The target was the Antitoxin SocA-like Panacea domain-containing protein from Alphaproteobacteria.

Target sequence: MTYDARQVANWFVTRAQQERTALSIMSLLKLTYIAHGWHLETQNAPLFGNRIEAWQYGPVIPDVYNDFRRQGVSVSGTVNTVPQCIFDPADEALLDQVWNIYGKLPAFRLSDLTHVAGGPWDVASKMGGHYARIPDELIQVHYIELRKKAAAASG

Starting minibinder: MEEMLKKVEKLLKRAAKGENAFAPGGKGYKSYRAIRKSLDNEEFAKRFVKLVKKYIPKIKDPSTRFSLIGFLDYAEDKHPSLKKEVEEVVKL

Folding the sequences together gives this model.
């Protein structure tokens, strides 16, 4: 069972509100994407089923973008276009970890992380062009490699 | 500054015609990094925001609009005094 990406985005919005941390739409999109990537790595399953596309400024989940863009650059609240959900404890723990690692980084740093040469966005955009779907398989491989690099650096 | 602002306006005009001016592989990708670096300068950022305001109503492509929002977010992050102007432009 997968969530809707907007439910995942709403979790990050609620967390930012609880911490009184400013959250831009750019950061929100990247955090939601990164959570999906780590979920693919850790659980071998997608966090959400929504399409992920290669846009000019990096990976975008159009369903999330379209629902939140009317709030401006800064995200001020959750959206009600999807039902509230209760996250499985393991999934909520993953979202918490993603927030703690990435949530305080500036949006341009998150954008740079998702723009890397040879990464999922780069490969998908070269193969399918503008708006190309970024397949979960490419995302998963990338996050498996990130895990390996992190283990090697700490070892 | 004036040379980079002229380049930005050319990219915005192309974007208004529907071109992928800011994408990797597009004509503006090399300029993408230069624009972001130039936005560290407050006077450039102020003039950049005004240029985007002029053209963004004519730019229909969602990906292009999102790229401009990305530059505006960066400008606001570097220069908090621009917050109100950026928020107005993003809503156009």
């Amino acid at each position: 069972m997968t969530y809707d990406a907007r439910q995942v985005a709403n979790w990050f919005v609620t967390r930012a509100q609880q911490e009184r941390t400013a959250l831009s739409i750019m950061s929100l999109l990247k955090l939601t994407y990164i959570a999906h990537g780590w979920h693919l790595e850790t659980q071998n399953a997608p966090l959400f089923g929504n399409r992920i596309e290669a846009w000019q400024y990096g990976p975008v989940i159009p369903d999330v973008y379209n629902d939140f863009r009317r709030q401006g650059v800064s995200v001020s609240g959750t959206v009600n276009t999807v039902p509230q959900c209760i996250f499985d404890p393991a999934d909520e723990a993953l979202l918490d970890q993603v927030w703690n690692i990435y949530g305080k980084l500036p949006a341009f740093r998150l954008s740079d992380l998702t723009h890397v040469a040879g990464g999922p966005w780069d490969v998908a955009s070269k193969m399918g062009g503008h708006y190309a779907r970024i397949p979960d398989e490419l995302i998963q491989v990338h996050y498996i490699e990130l895990r390996k690099k992190a283990a090697a650096a700490s070892g | 500054m004036e040379e980079m602002l002229k380049k930005v306006e050319k990219l915005l005009k192309r974007a208004a015609k529907g071109e992928n001016a800011f994408a990797p592989g597009g004509k503006g990708y090399k300029s993408y990094r230069a624009i972001r670096k130039s936005l560290d300068n407050e006077e450039f950022a102020k003039r950049f925001v005004k240029l985007v305001k002029k053209y963004i109503p004519k730019i229909k492509d969602p990906s292009t609009r999102f790229s401009l929002i990305g530059f505006l977010d960066y400008a606001e992050d570097k220069h908090p005094s621009l917050k109100k102007e950026v928020e107005e432009v993003v809503k156009l």

All structures and binding effects here were computed rather than measured, and may be mistaken.

The first step was D73V, and computed binding went down. In the binder's fourth helix, Asp73 had rested against the target's Met26 and Val73, whereas valine only grazed these two and Ala107. A hydrophobic residue might seem to suit such neighbours, but valine branches close to the backbone and probably had a poorer shape for reaching them. The starting design remained the parent, the best design so far on which each mutation was tried.

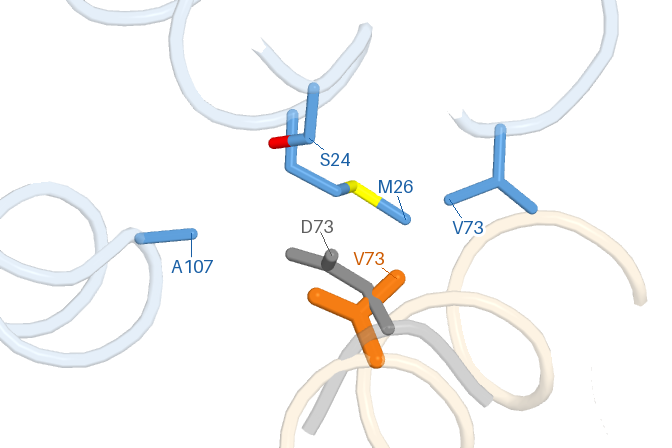
D73V beside target Ser24, Met26, Val73 and Ala107, with the old side chain in gray, the new in orange and target residues in blue. Here and below, any dashes link polar atoms that lie close in one sampled model; a bond that most other predictions lack is treated as absent in the text.

S67E, in the same helix, gave a poorer predicted binder. Ser67 had sat against the target's Tyr57. Glutamate kept that contact, hydrogen-bonded to the Tyr57 backbone and reached target Gln56, so the contacts alone did not explain the decline. Partly burying a charge may have cost more than the new bond returned. Serine was retained.

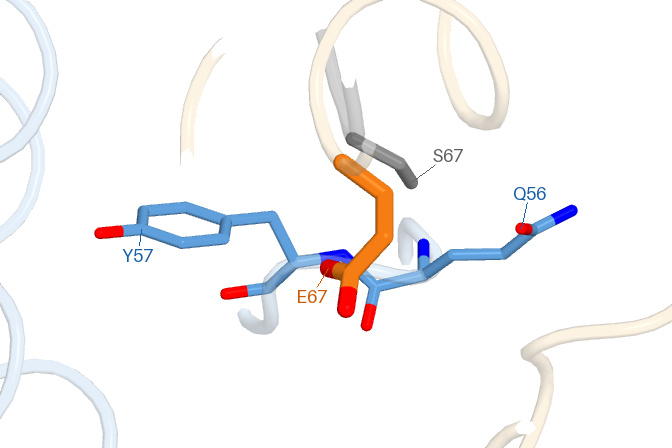
S67E with target Gln56 and Tyr57.

With G25K, computed binding went up sharply. Gly25, in a binder loop, had made no lasting contact, while lysine lay against the target's Trp121. Its neighbours also engaged: binder Asn20 gained packing with target Gln56, and binder Pro24 with target Tyr57 and His115. Lysine's long hydrocarbon stem suits an aromatic ring, and replacing a flexible glycine may also have steadied the loop. This design became the parent.

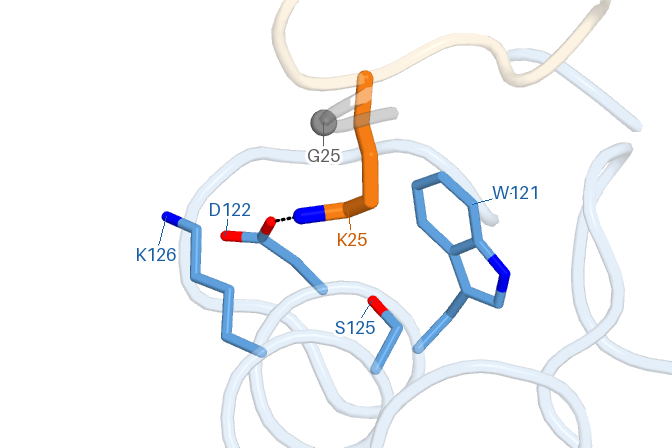
G25K near target Trp121, Asp122, Ser125 and Lys126, with the old binder laid onto the new pose.

The modelled interface deteriorated with Y32F, in the binder's second helix. Tyrosine had touched the target's Tyr57 and His115, but phenylalanine kept only Tyr57. In the binder's loop, Phe22 lost its backbone hydrogen bond to target Gln56, and Pro24 came away from Tyr57 and His115. Since only a hydroxyl had been removed, that group apparently helped organize the surrounding contacts. The parent kept its tyrosine.

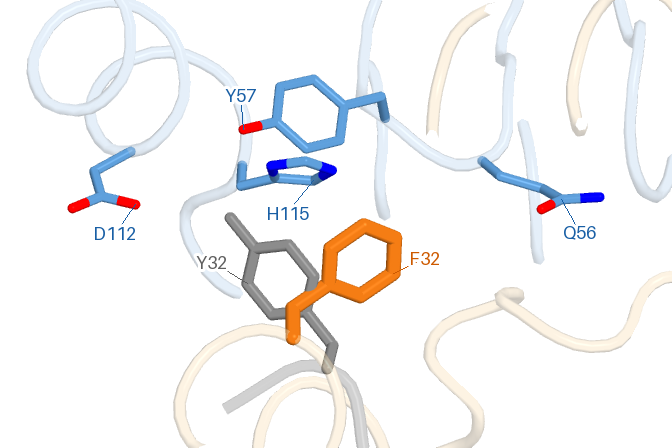
Y32F among target Gln56, Tyr57, Asp112 and His115.

Next came K78A, in the fourth helix, and computed binding fell. Lys78 had only brushed the target's Phe108, and alanine made no stable contact. New hydrogen bonds even appeared elsewhere, from binder Ala23 to target Gln56 and from binder Lys83 to target Ser74. The contacts offered no clear reason for the result, and the mutation was dropped.

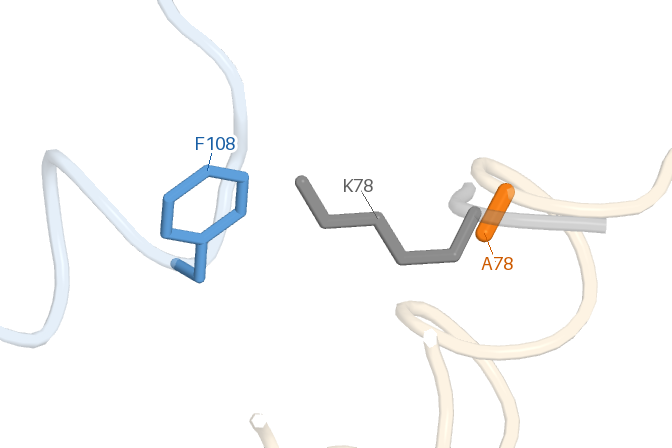
K78A beside target Phe108.

P24V made a better predicted binder. Valine preserved the loop's packing against target Tyr57, His115 and Trp121, and formed a backbone-to-backbone hydrogen bond with Gln56. Proline has no amide hydrogen to donate, so freeing this backbone position was a plausible source of the gain. Binder Ala23 also gained a backbone hydrogen bond to Gln56, binder Lys25 bonded to the backbone of target Asp122, and binder Ile69 met target Tyr65. The parent now carried G25K and P24V.

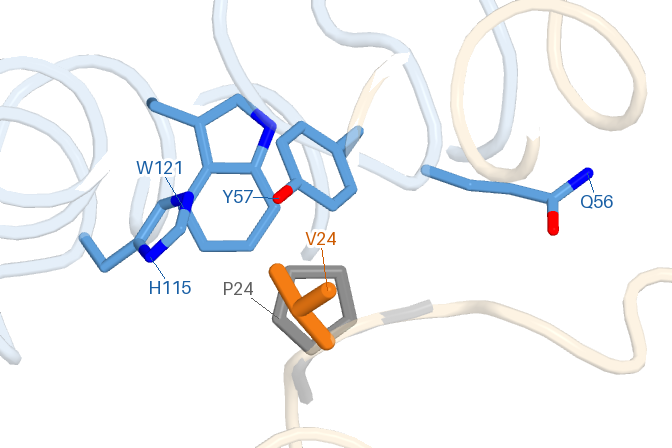
P24V with target Gln56, Tyr57, His115 and Trp121.

After F66D, computed binding went down steeply. From the fourth helix, Phe66 had nestled among the target's Met26, Leu29, Trp55, Tyr57, Val60 and Tyr65. With aspartate there, the binder could no longer be placed reliably on the target. The likely reason was that a small, charged side chain could neither fill this hydrophobic pocket nor shed its water cheaply. Phenylalanine stayed.

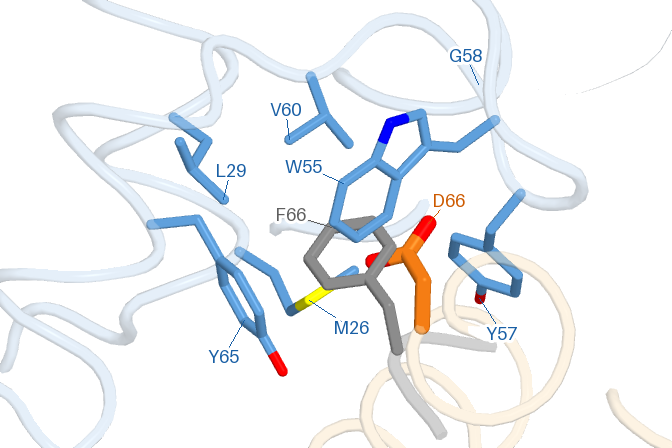
F66D laid onto the earlier design's pose, among target Met26, Leu29, Trp55, Tyr57, Val60 and Tyr65.

The following step combined N20Y, F22N and S63L, and produced a far poorer predicted binder. In the parent's loop, Asn20 had contacted target Gln56 and His130, and the Phe22 backbone had bonded to Gln56. Ser63, in the fourth helix, had fitted against target Trp55 and Tyr131 while hydrogen-bonding to Gln56 and Tyr131. The variant had no trustworthy bound structure and was discarded. Leucine may have crowded the serine's site, but the three effects could not be separated.

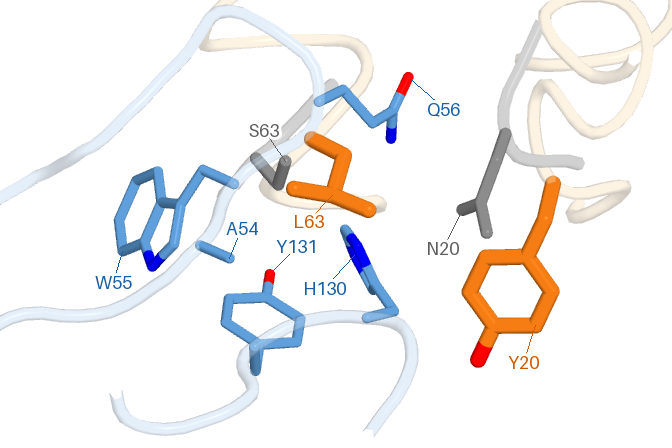
S63L and N20Y laid onto the earlier design's pose, near target Ala54, Trp55, Gln56, His130 and Tyr131.

A21V sent computed binding far down. Ala21 of the binder's loop had made only glancing contact with target Gln56, yet with valine the whole binding arrangement became uncertain. So faint a contact could not explain so large a loss. Perhaps the branched side chain disfavored the loop shape on which its neighbours relied. The parent was unchanged.

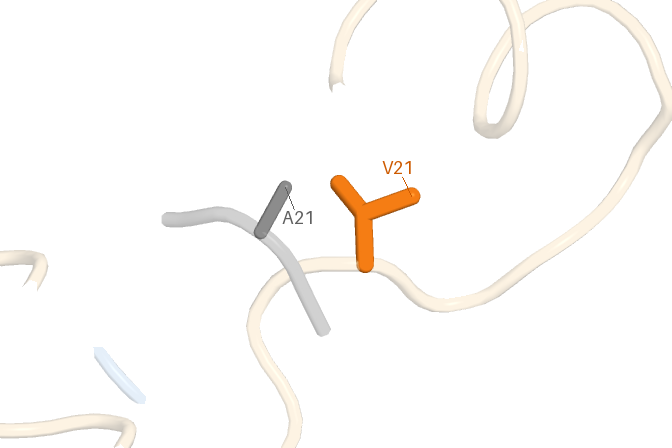
A21V, with no target residue close enough to be drawn.

V90A, in the binder's fifth helix, left computed binding about the same. Valine had touched the target's Gly72 and Val73, and alanine kept only Gly72. Binder Lys91 picked up contact with Gly72 as binder Glu87 lost it, and binder Ile69 parted from target Tyr65. Valine's extra bulk seemed to matter little here, but with no advantage the mutation was not carried forward.

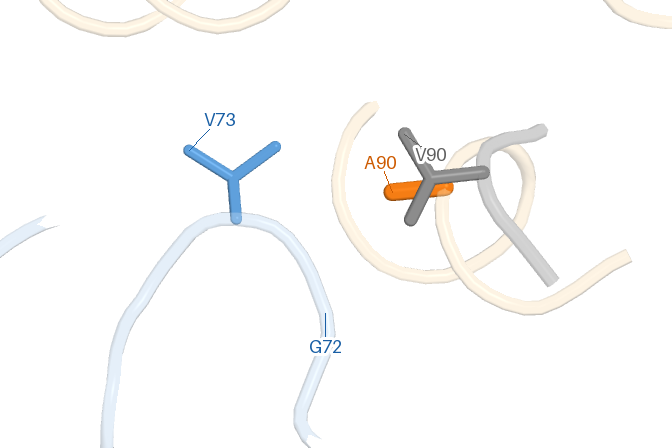
V90A beside target Gly72 and Val73.

When F22Y, I69F and D73E were made together, the modelled interface deteriorated greatly. In the fourth helix, Phe69 touched target Met26 and Val73 in place of Tyr65. Glu73 gave up the aspartate's hydrogen bond to target Ser24 and bonded to the backbone of Ala107 and Phe108. In the loop, Tyr22 leaned on target Gln56, but the backbone hydrogen bonds from binder positions 22 and 23 to that residue disappeared. Those losses may have outweighed the new contacts, although no single mutation could be blamed. None was kept.

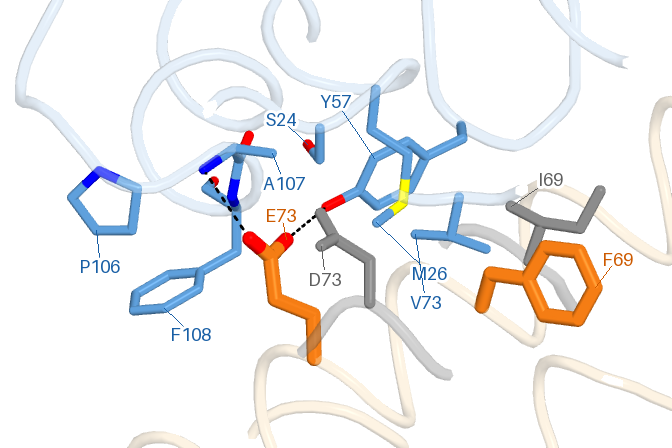
D73E and I69F with target Ser24, Met26, Tyr57, Val73, Pro106, Ala107 and Phe108.

V24D yielded a much poorer predicted binder. Aspartate held none of valine's contacts with target Gln56, Tyr57, His115 and Trp121. The adjacent binder Lys25 also lost its packing against Trp121, along with its hydrogen bond and salt bridge to target Asp122. A carboxylate probably preferred water to this largely aromatic surface and drew the loop away. New contacts from binder Tyr29 and Tyr32 did not make up the difference, and valine remained.

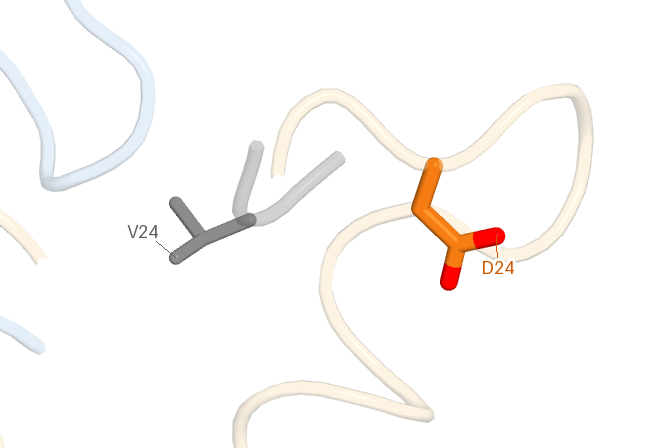
V24D with the old binder laid onto the new pose and no target residue near enough to be drawn.

Computed binding dropped heavily with the combination of V24F, K25Q and F66K. No dependable pose emerged, leaving only the parent's contacts to reason from. Val24 had fitted against target Tyr57, His115 and Trp121, Lys25 had paired with target Asp122, and Phe66 had occupied the hydrophobic pocket. A charge in that pocket was a reasonable suspect, given F66D, but added bulk at 24 or the lost charge at 25 could also have contributed. All three were set aside.

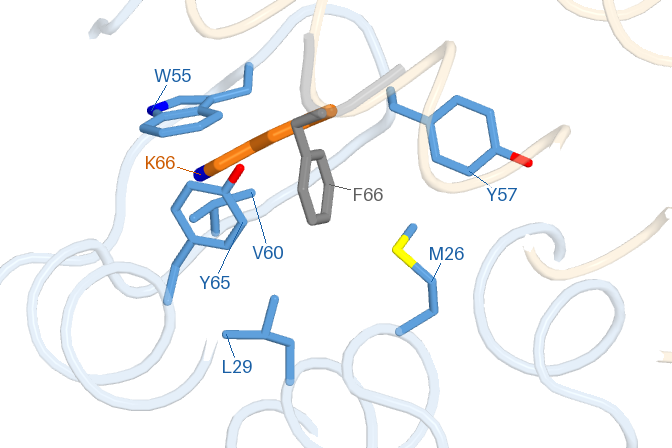
F66K laid onto the earlier design's pose, among target Met26, Leu29, Trp55, Tyr57, Val60 and Tyr65.

N20P, A23T and E76M came in one step, and the modelled interface improved. In the loop, Pro20 still lay against target Gln56, though without asparagine's hydrogen bond or its contact with target His130. Thr23 kept alanine's packing and backbone bond with Gln56. In the fourth helix, Met76 settled against target Val73, which glutamate had hardly reached. Proline may have stiffened the loop, and methionine suits a nonpolar neighbour, but none of the three was tested alone. All joined G25K and P24V in the parent.

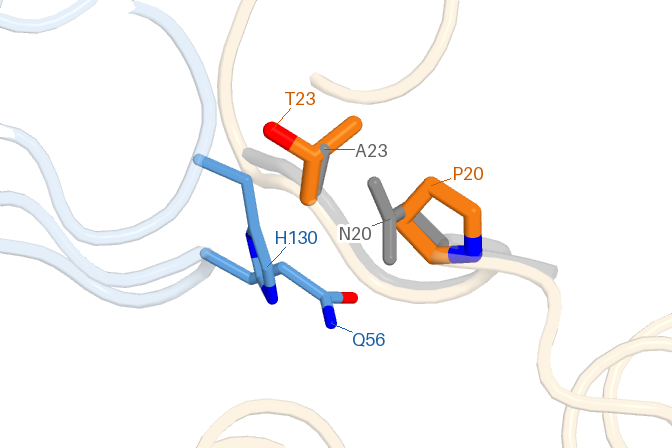
N20P and A23T with target Gln56 and His130.

V24D was then tried on this new parent, and computed binding went down, though less severely than before. Aspartate again lost valine's backbone bond to target Gln56 and its packing with Tyr57, His115 and Trp121, while binder Lys25 again left Trp121. Seeing this in two backgrounds strengthened the inference that the site suited a nonpolar side chain better than an acidic one. Val24 was kept.

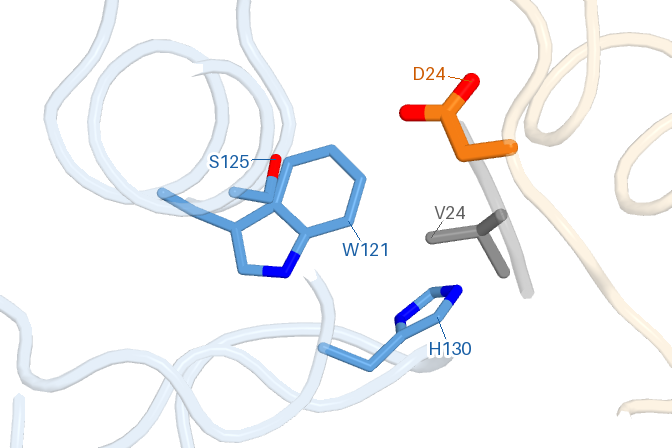
V24D near target Trp121, Ser125 and His130, with the old binder laid onto the new pose.

With A21G, the design became a poorer predicted binder. Glycine gained a backbone hydrogen bond to target Gln56, which alanine had only skimmed. However, binder Pro20 lost contact with Gln56, and binder Tyr32 lost its hydrogen bond to target Asp112. Taken with A21V, this suggested that alanine supported the loop's shape, with glycine too flexible and valine too bulky. Alanine stayed in place.

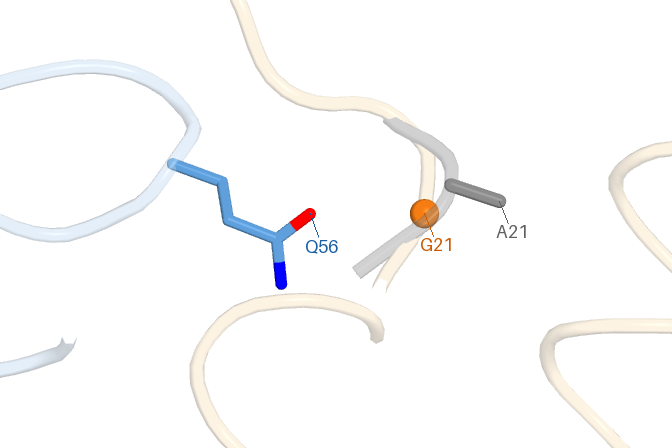
A21G beside target Gln56.

The modelled interface deteriorated with T64D, in the fourth helix. Thr64 had hydrogen-bonded to target Gln56, whereas aspartate scarcely touched it, and binder Pro20 also slipped off that residue. Threonine's hydroxyl can both donate and accept a hydrogen bond, and a carboxylate probably could not reproduce its chemistry or geometry. The mutation was not adopted.

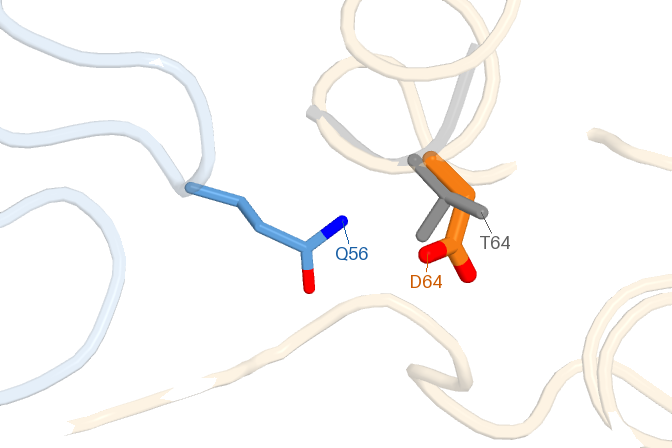
T64D beside target Gln56.

The best design overall carried N20P, A23T, P24V, G25K and E76M. It was a far better predicted binder than the starting design, and its interface was modelled with confidence.

Final sequence: MEEMLKKVEKLLKRAAKGEPAFTVKGKGYKSYRAIRKSLDNEEFAKRFVKLVKKYIPKIKDPSTRFSLIGFLDYAMDKHPSLKKEVEEVVKL

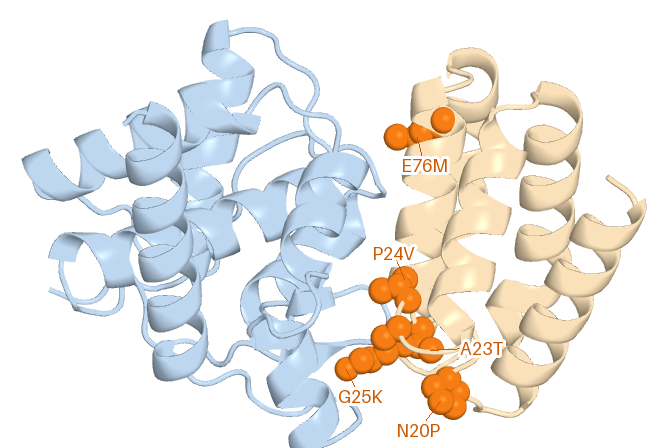
The whole final complex, with the target in pale blue, the binder in pale orange and side chains that differ from the start as orange spheres.

Against this target, the predictions favored a binder anchored by a helix and a loop. On the helix, the aromatic Phe66 filled the target pocket formed by Met26, Leu29, Trp55, Tyr57, Val60 and Tyr65. Small, neutral, polar residues at binder positions 63, 64 and 67 fitted along target Trp55, Gln56 and Tyr57. Further along, binder Asp73 was preferred to valine, and Met76, introduced with two other mutations, met target Val73. From the second helix, binder Tyr32 and Arg36 supplied a hydrogen bond and a salt bridge to target Asp112.

In the loop, the predictions favored backbone hydrogen bonds from binder positions 22 to 24 to target Gln56, with alanine at 21, a compact nonpolar valine at 24, and a lysine at 25 that reached both Trp121 and Asp122 of the target. They argued against charge in the pocket around binder position 66, acidic residues at 24, 64 or 67, valine or glycine at 21, and removing the Tyr32 hydroxyl or shortening Lys78 to alanine. Even binder residues that hardly touched the target could matter to computed binding.